The target was a Roadblock/LAMTOR2 domain-containing protein from unclassified Deltaproteobacteria, possibly just one domain of it. The binding site spread across several strands and their neighbouring loops and helices, mixing hydrophobic side chains with polar groups and exposed backbone.

The target sequence: MDQETLRQVHNILHSIVRQGMGRVGFMLNQNGRLIAHVGSSPSFHPQARFSEMTEGEEGENVYMSGIEDRYIVGVVFGELVTMETVRDAVEAARPQLTQVLSPYLPR

The starting binder, a 114-residue nanobody: QVQLVESGGGLVQAEGSLRLSCLVSGDVYGYLYLGWYRQAPGKQREFVARINWAGITEYADSVRGRFTISKDNSKKTLYLQMGSLQPEDTAVYYCRLSNVRSYWGQGTQVTVSS

The two are predicted to dock like this:
Amino acid sequence: MDQETLRQVHNILHSIVRQGMGRVGFMLNQNGRLIAHVGSSPSFHPQARFSEMTEGEEGENVYMSGIEDRYIVGVVFGELVTMETVRDAVEAARPQLTQVLSPYLPR
Amino acid sequence: QVQLVESGGGLVQAEGSLRLSCLVSGDVYGYLYLGWYRQAPGKQREFVARINWAGITEYADSVRGRFTISKDNSKKTLYLQMGSLQPEDTAVYYCRLSNVRSYWGQGTQVTVSS
């Protein structure tokens, strides 16, 4: 994935985290490899493989949503934030995220 | 709170079949993998099968062609159809959900008699 696309993805993730009141925004490829992330939390280990067990702190939740069966966008958020708030932030950003990723999506 | 509850285990004769189920409940808002693992007495827990969020499956060589993993997202249920069972398939079978965390069920016993 080229540097301009990654920069745009990073900016969109930052917007998702802010609007969703999240702690981490991240994107994975289909194989679970980390493409990009913003923020930090006790449950999020960017060096760890997602296919392996990852132990996190109690009081954190994860929302994950697929993009055209090719990528996953996800948000780590605290117990005081509703899933609906996070979902709404992701869905508001989905058109822009899909447009930025369009060269890498199936037709 | 996330809970995984396995069911469908039991005693079955060699060459028989069983279908395991795993009900996922609680605050789960997506996953990378759902999977089955097993542990026989005196052995380490081993991978059996997993299915990713997009429906792509993977199997251990020892069960390929005999077991089928599937999911029903509307019922929040993971399945393992086990066919051509042999005594060496005897184990406690565990359901696992993986996202940035990993969650395990309590296990269900499968016993295959000759």

Numbering ran sequentially along each chain, with no antibody scheme. Every structure and binding effect here was computed, and none was measured. Each round made one or more swaps in the nanobody and compared the result with the current lead, the best design up to then.

Round 1 tried Y29P/W53F/S102N. In CDR1, Y29 had rested against target Y63, F77 and M83, with a backbone hydrogen bond to M64. In CDR2, W53 had lain against target Q30, G66 and D69 through I72, while S102 in CDR3 had grazed target M53 and T54. The variant scored above the start and became the current lead. P29 kept the M64 bond and M83 contact, F53 covered much the same patch, and N102 had no lasting partner. Binder D27 gained contact with target M83 and a salt bridge to R87, and binder L32 reached I72, though Y33 and V100 lost some contacts. No single swap could take the credit.

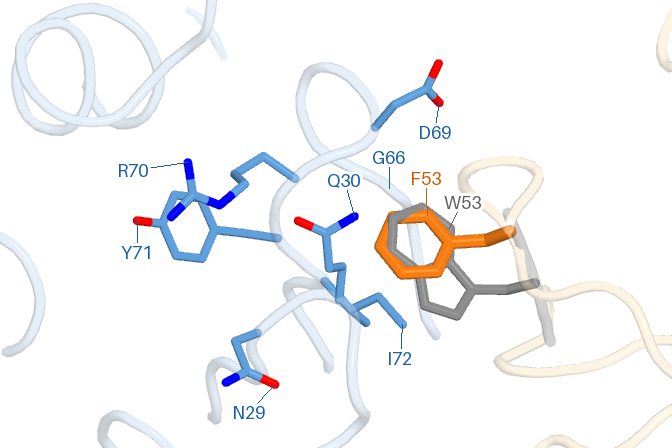
W53F near target Q30, Y71 and I72, with the old side chain gray, the new one orange and target residues blue. In every panel, a dashed line is a polar contact in that particular model; the discussion ignores those that don't recur across predictions.

Round 2 was L32V, in CDR1, where leucine had touched target G32, F50 and I72. It ranked far worse. Valine held F50 and I72 but lost G32, suggesting that this hydrophobic patch needed leucine's reach.

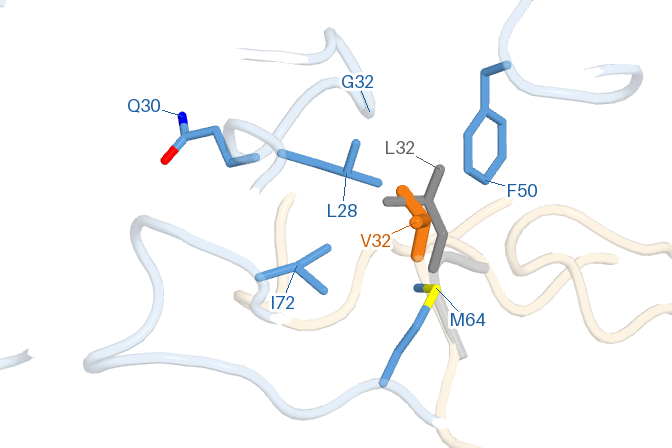
L32V beside target G32, F50 and I72.

In round 3, G30F replaced a CDR1 glycine that had just brushed target M64. The design scored far below the current lead and could not be placed reliably on the target. The ring may have lacked room, or the loop may have needed glycine's flexibility.

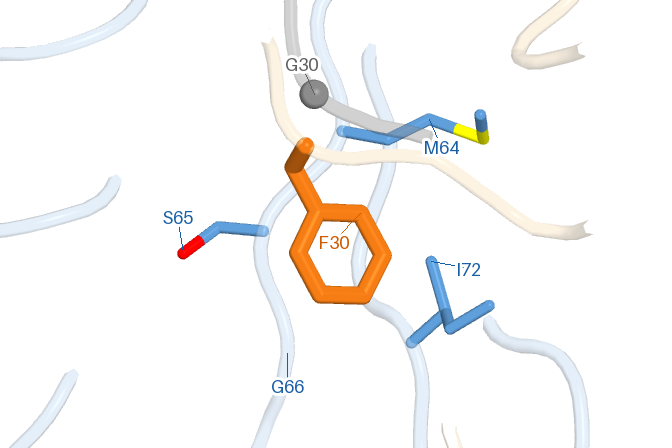
G30F near target M64, S65 and G66.

Round 4 brought A54R, at a CDR2 alanine lying against target D69. It was predicted to bind much worse, and its position on the target was uncertain. Any attraction to the aspartate was perhaps outweighed by arginine's bulk.

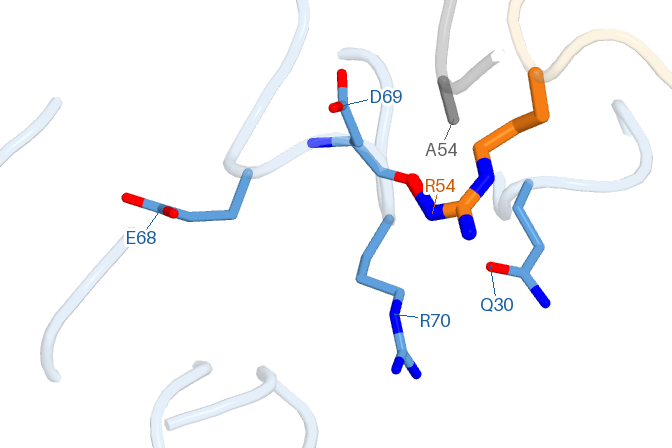
A54R near target Q30 and D69.

Round 5, N52T, changed the CDR2 asparagine that had hydrogen-bonded to the backbone of target Q30. It underperformed badly in silico. Threonine only skimmed Q30, its hydroxyl probably too short in reach to replace the amide.

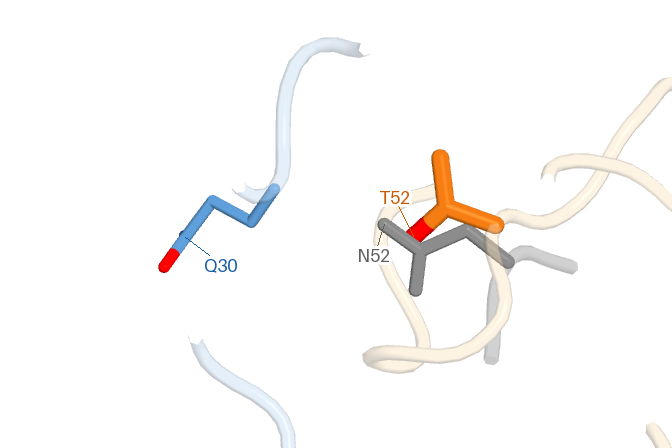
N52T beside target Q30.

Round 6 tested N52S at the same link to Q30. It ranked worse than the current lead, though by less than threonine had. Serine made no persistent contact. Both hydroxyl residues thus lost the bond, and threonine's branching may have added a further cost.

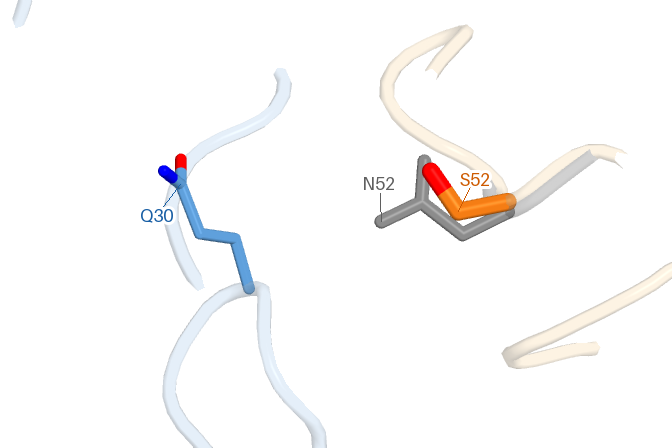
N52S beside target Q30.

Round 7 moved to CDR3 with R101K, where arginine had hydrogen-bonded to the backbone of target E57 and E60. This variant was predicted to bind better and became the current lead. Lysine kept only the E60 bond, while binder N99 gained contact with target V62. The slimmer side chain may have let the loop settle closer while retaining its charge near this acidic stretch.

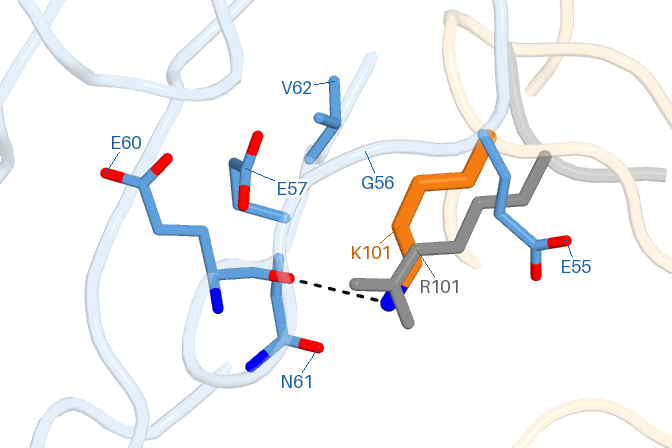
R101K near target E57, E60 and V62.

Round 8 was F53V, at the ring that had spanned target Q30, G66 and D69 through I72. It scored far below the current lead, with no dependable binding geometry. Tryptophan and phenylalanine had both covered this broad patch, and valine was probably too small to do so.

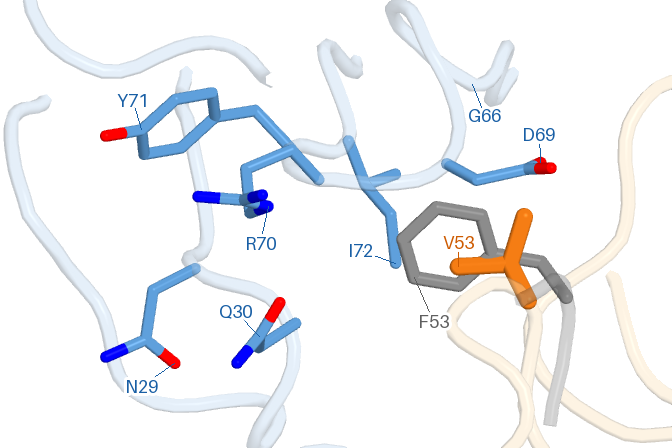
F53V among target Q30, G66, Y71 and I72.

In round 9, P29I replaced the proline that had touched target M83 and shared a backbone bond with M64. The result ranked much worse. Isoleucine preserved both interactions, but binder D27 lost target M83, and binder N99 lost its packing and hydrogen bond with V62. Proline's rigidity may have helped position other parts of the interface.

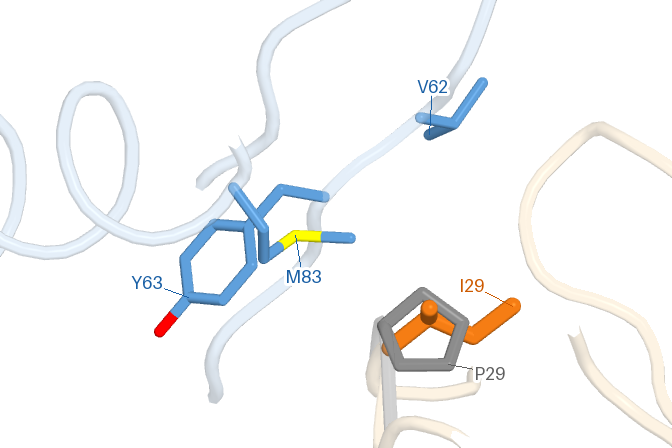
P29I near target V62, Y63 and M83.

Round 10 tried L32S, at the leucine set against target G32, F50 and I72. Predicted binding was far worse, and no trustworthy placement emerged. As with valine, the likely problem was lost hydrophobic coverage, here compounded by a polar group.

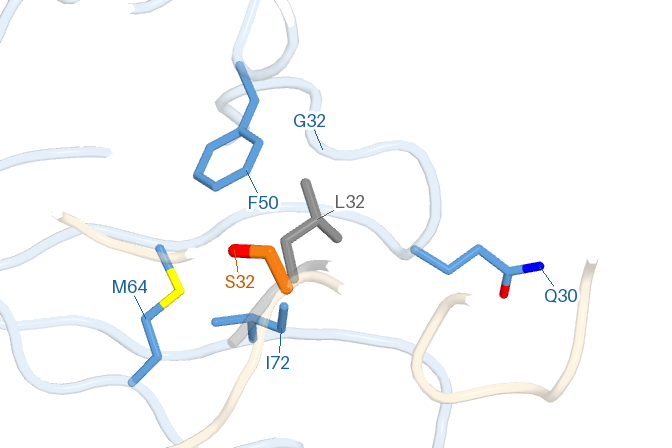
L32S near target G32, F50 and I72, with the variant laid onto the earlier design's pose.

Round 11, A54K, returned to the alanine beside target D69. It underperformed the current lead by a wide margin in silico. Lysine touched and hydrogen-bonded to both Q30 and D69, but binder N52 lost its Q30 bond, and P29 lost target M64 and M83. The long side chain apparently made its own contacts at the expense of established ones.

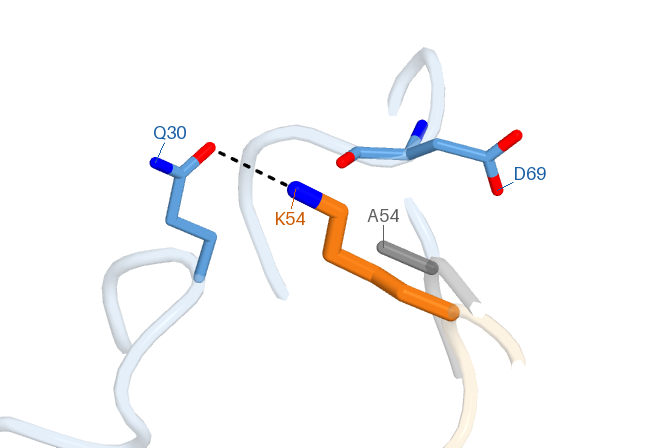
A54K beside target Q30 and D69.

Round 12 was V100L, in CDR3, where valine had nestled against target F50, M53 and V62. It outperformed the current lead in silico and took its place. Leucine kept those partners and added a backbone hydrogen bond with target G56. Its extra length plausibly filled the hydrophobic patch better.

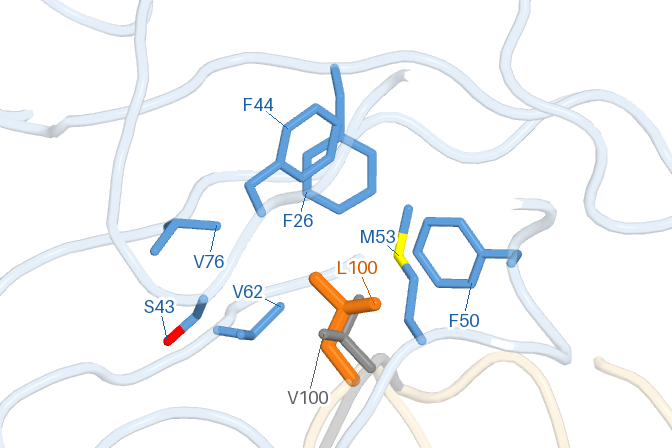
V100L among target F50, M53 and V62.

In round 13 came P29F, at a proline whose steady contact was now the backbone bond with target M64. It scored far below the current lead. Phenylalanine kept that bond and reached target V62, Y63, F77 and M83, yet binder D27 lost M83 and its R87 salt bridge, and A54 lost Q30. With tyrosine, isoleucine or phenylalanine here, D27 lacked its M83 contact, suggesting that compact proline served its neighbour better.

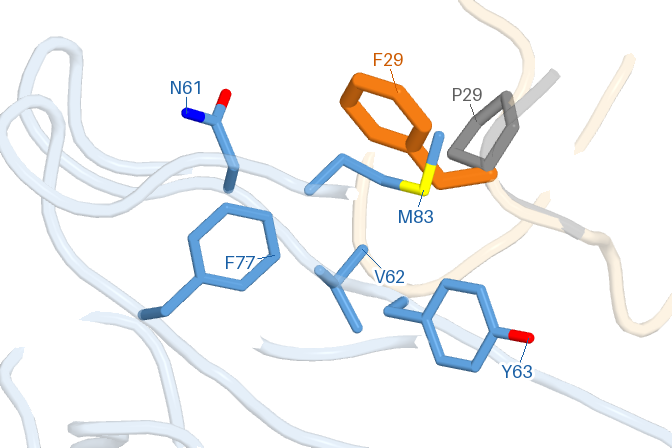
P29F near target Y63, F77 and M83.

Round 14 made I56V, at a CDR2 residue that had only grazed target Q30 and N31. The design ranked about level, so the current lead stayed. Valine had no regular partner, consistent with a position that contributed little.

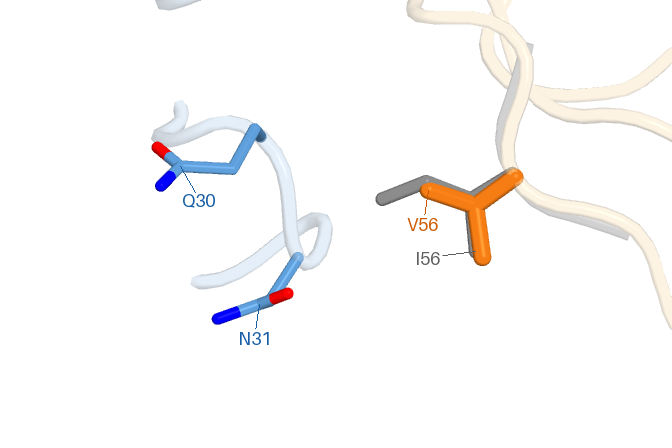
I56V near target Q30 and N31.

Round 15, R50Q, altered a CDR2 arginine with no sustained target contact. Predicted binding was essentially unchanged, and the swap was not kept. Glutamine also stayed clear of the target. Binder F53 lost target G66 and L100 lost its G56 bond, so neither contact seemed essential.

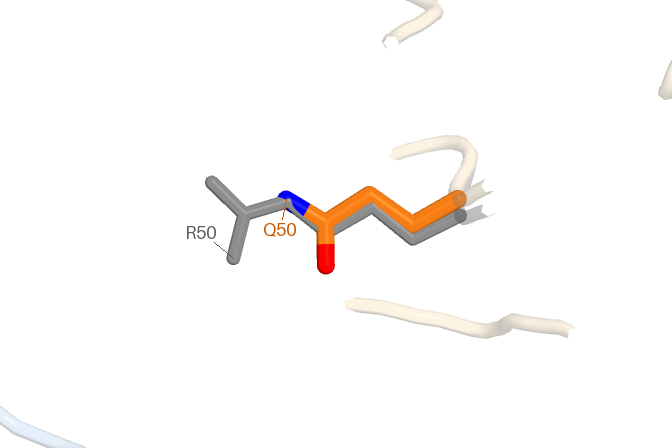
R50Q, with no target residue close enough to be drawn.

Round 16 tried A54P, where alanine now touched both target Q30 and D69. It ranked far worse. Proline kept only Q30, and although binder Y33 gained target S51, L32 lost I72 and N99 lost its V62 bond. Proline probably constrained the loop unsuitably, so the position seemed sensitive to backbone shape as well as size.

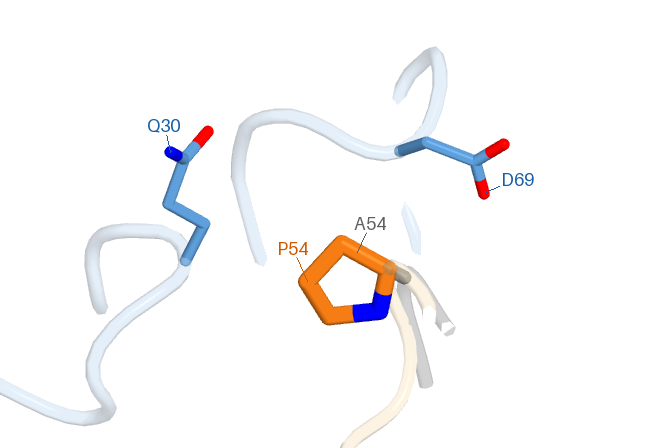
A54P beside target Q30 and D69.

In round 17, Y31Q replaced a CDR1 tyrosine in light contact with target M64 and I72. The variant was predicted to bind far worse. Glutamine brushed the same residues, and only the seemingly dispensable contact of binder F53 with target G66 disappeared. The contacts did not explain the drop.

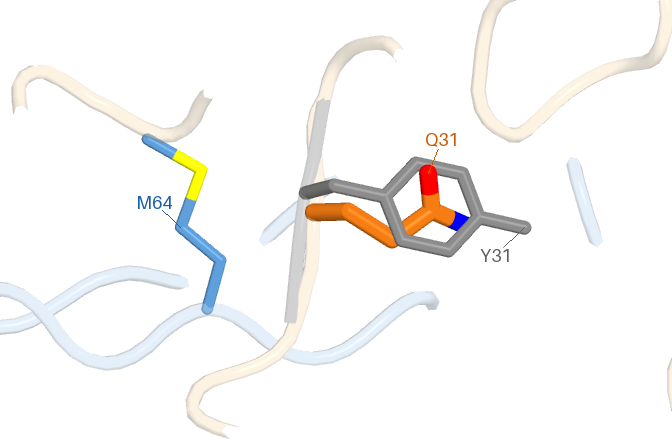
Y31Q near target M64.

Round 18 was N99R, at a CDR3 asparagine that had touched target V62 and M64 and hydrogen-bonded to the V62 backbone. It scored far below the current lead, and its binding mode was left unresolved. A long, charged side chain probably could not reproduce the amide's close fit against this strand.

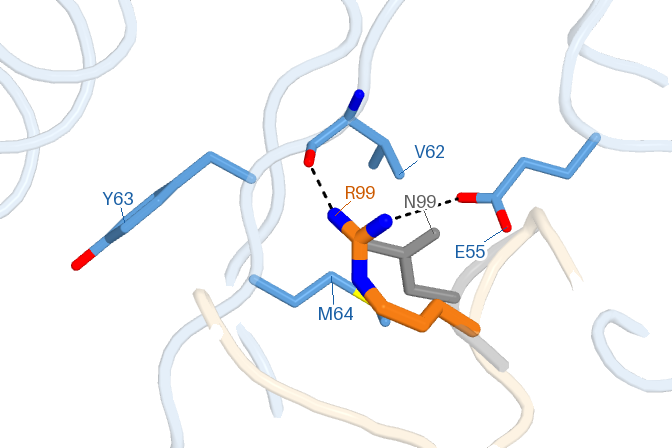
N99R near target V62, Y63 and M64.

The best design overall came from round 12 and carried Y29P/W53F/V100L/R101K/S102N. It ranked far better than the start, and its interface was predicted with confidence.

Its sequence: QVQLVESGGGLVQAEGSLRLSCLVSGDVPGYLYLGWYRQAPGKQREFVARINFAGITEYADSVRGRFTISKDNSKKTLYLQMGSLQPEDTAVYYCRLSNLKNYWGQGTQVTVSS

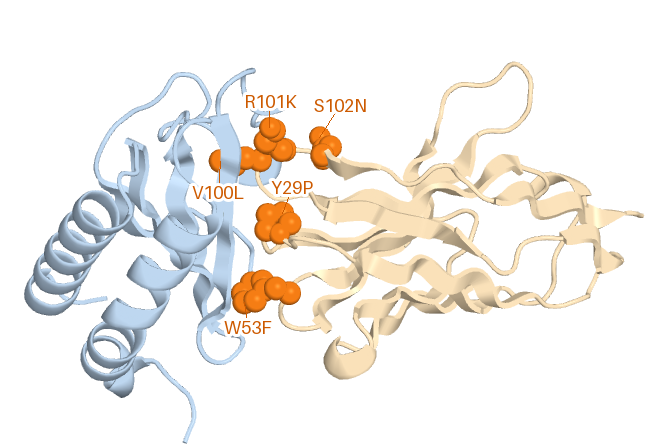
The final complex, with the target pale blue, the binder pale orange and side chains that differ from the start as orange spheres.

For this target, the predictions favored hydrophobic side chains of well-matched size: leucine at binder position 32 against target G32, F50 and I72, leucine at 100 against F50, M53 and V62, and an aromatic ring at 53 across Q30, G66 and D69 through I72. They also favored polar groups able to reach the target's backbone, with binder N52 bonding to Q30, N99 to V62 and K101 to E60. Proline was preferred at binder position 29, sharing a backbone bond with target M64 while neighbouring D27 paired with R87. Binder N102 also bonded to target E55 in the final model, though neither it nor D27 was tested alone.

Binder G30, Y31 and A54 were best left alone, whereas positions 50 and 56 tolerated the swaps tried. The predictions argued against shrinking 32, 52 or 53, putting larger hydrophobic residues at 29, and placing long cationic side chains at 54 or 99. Above all, they disfavored gaining contacts at one position while disturbing those already made elsewhere.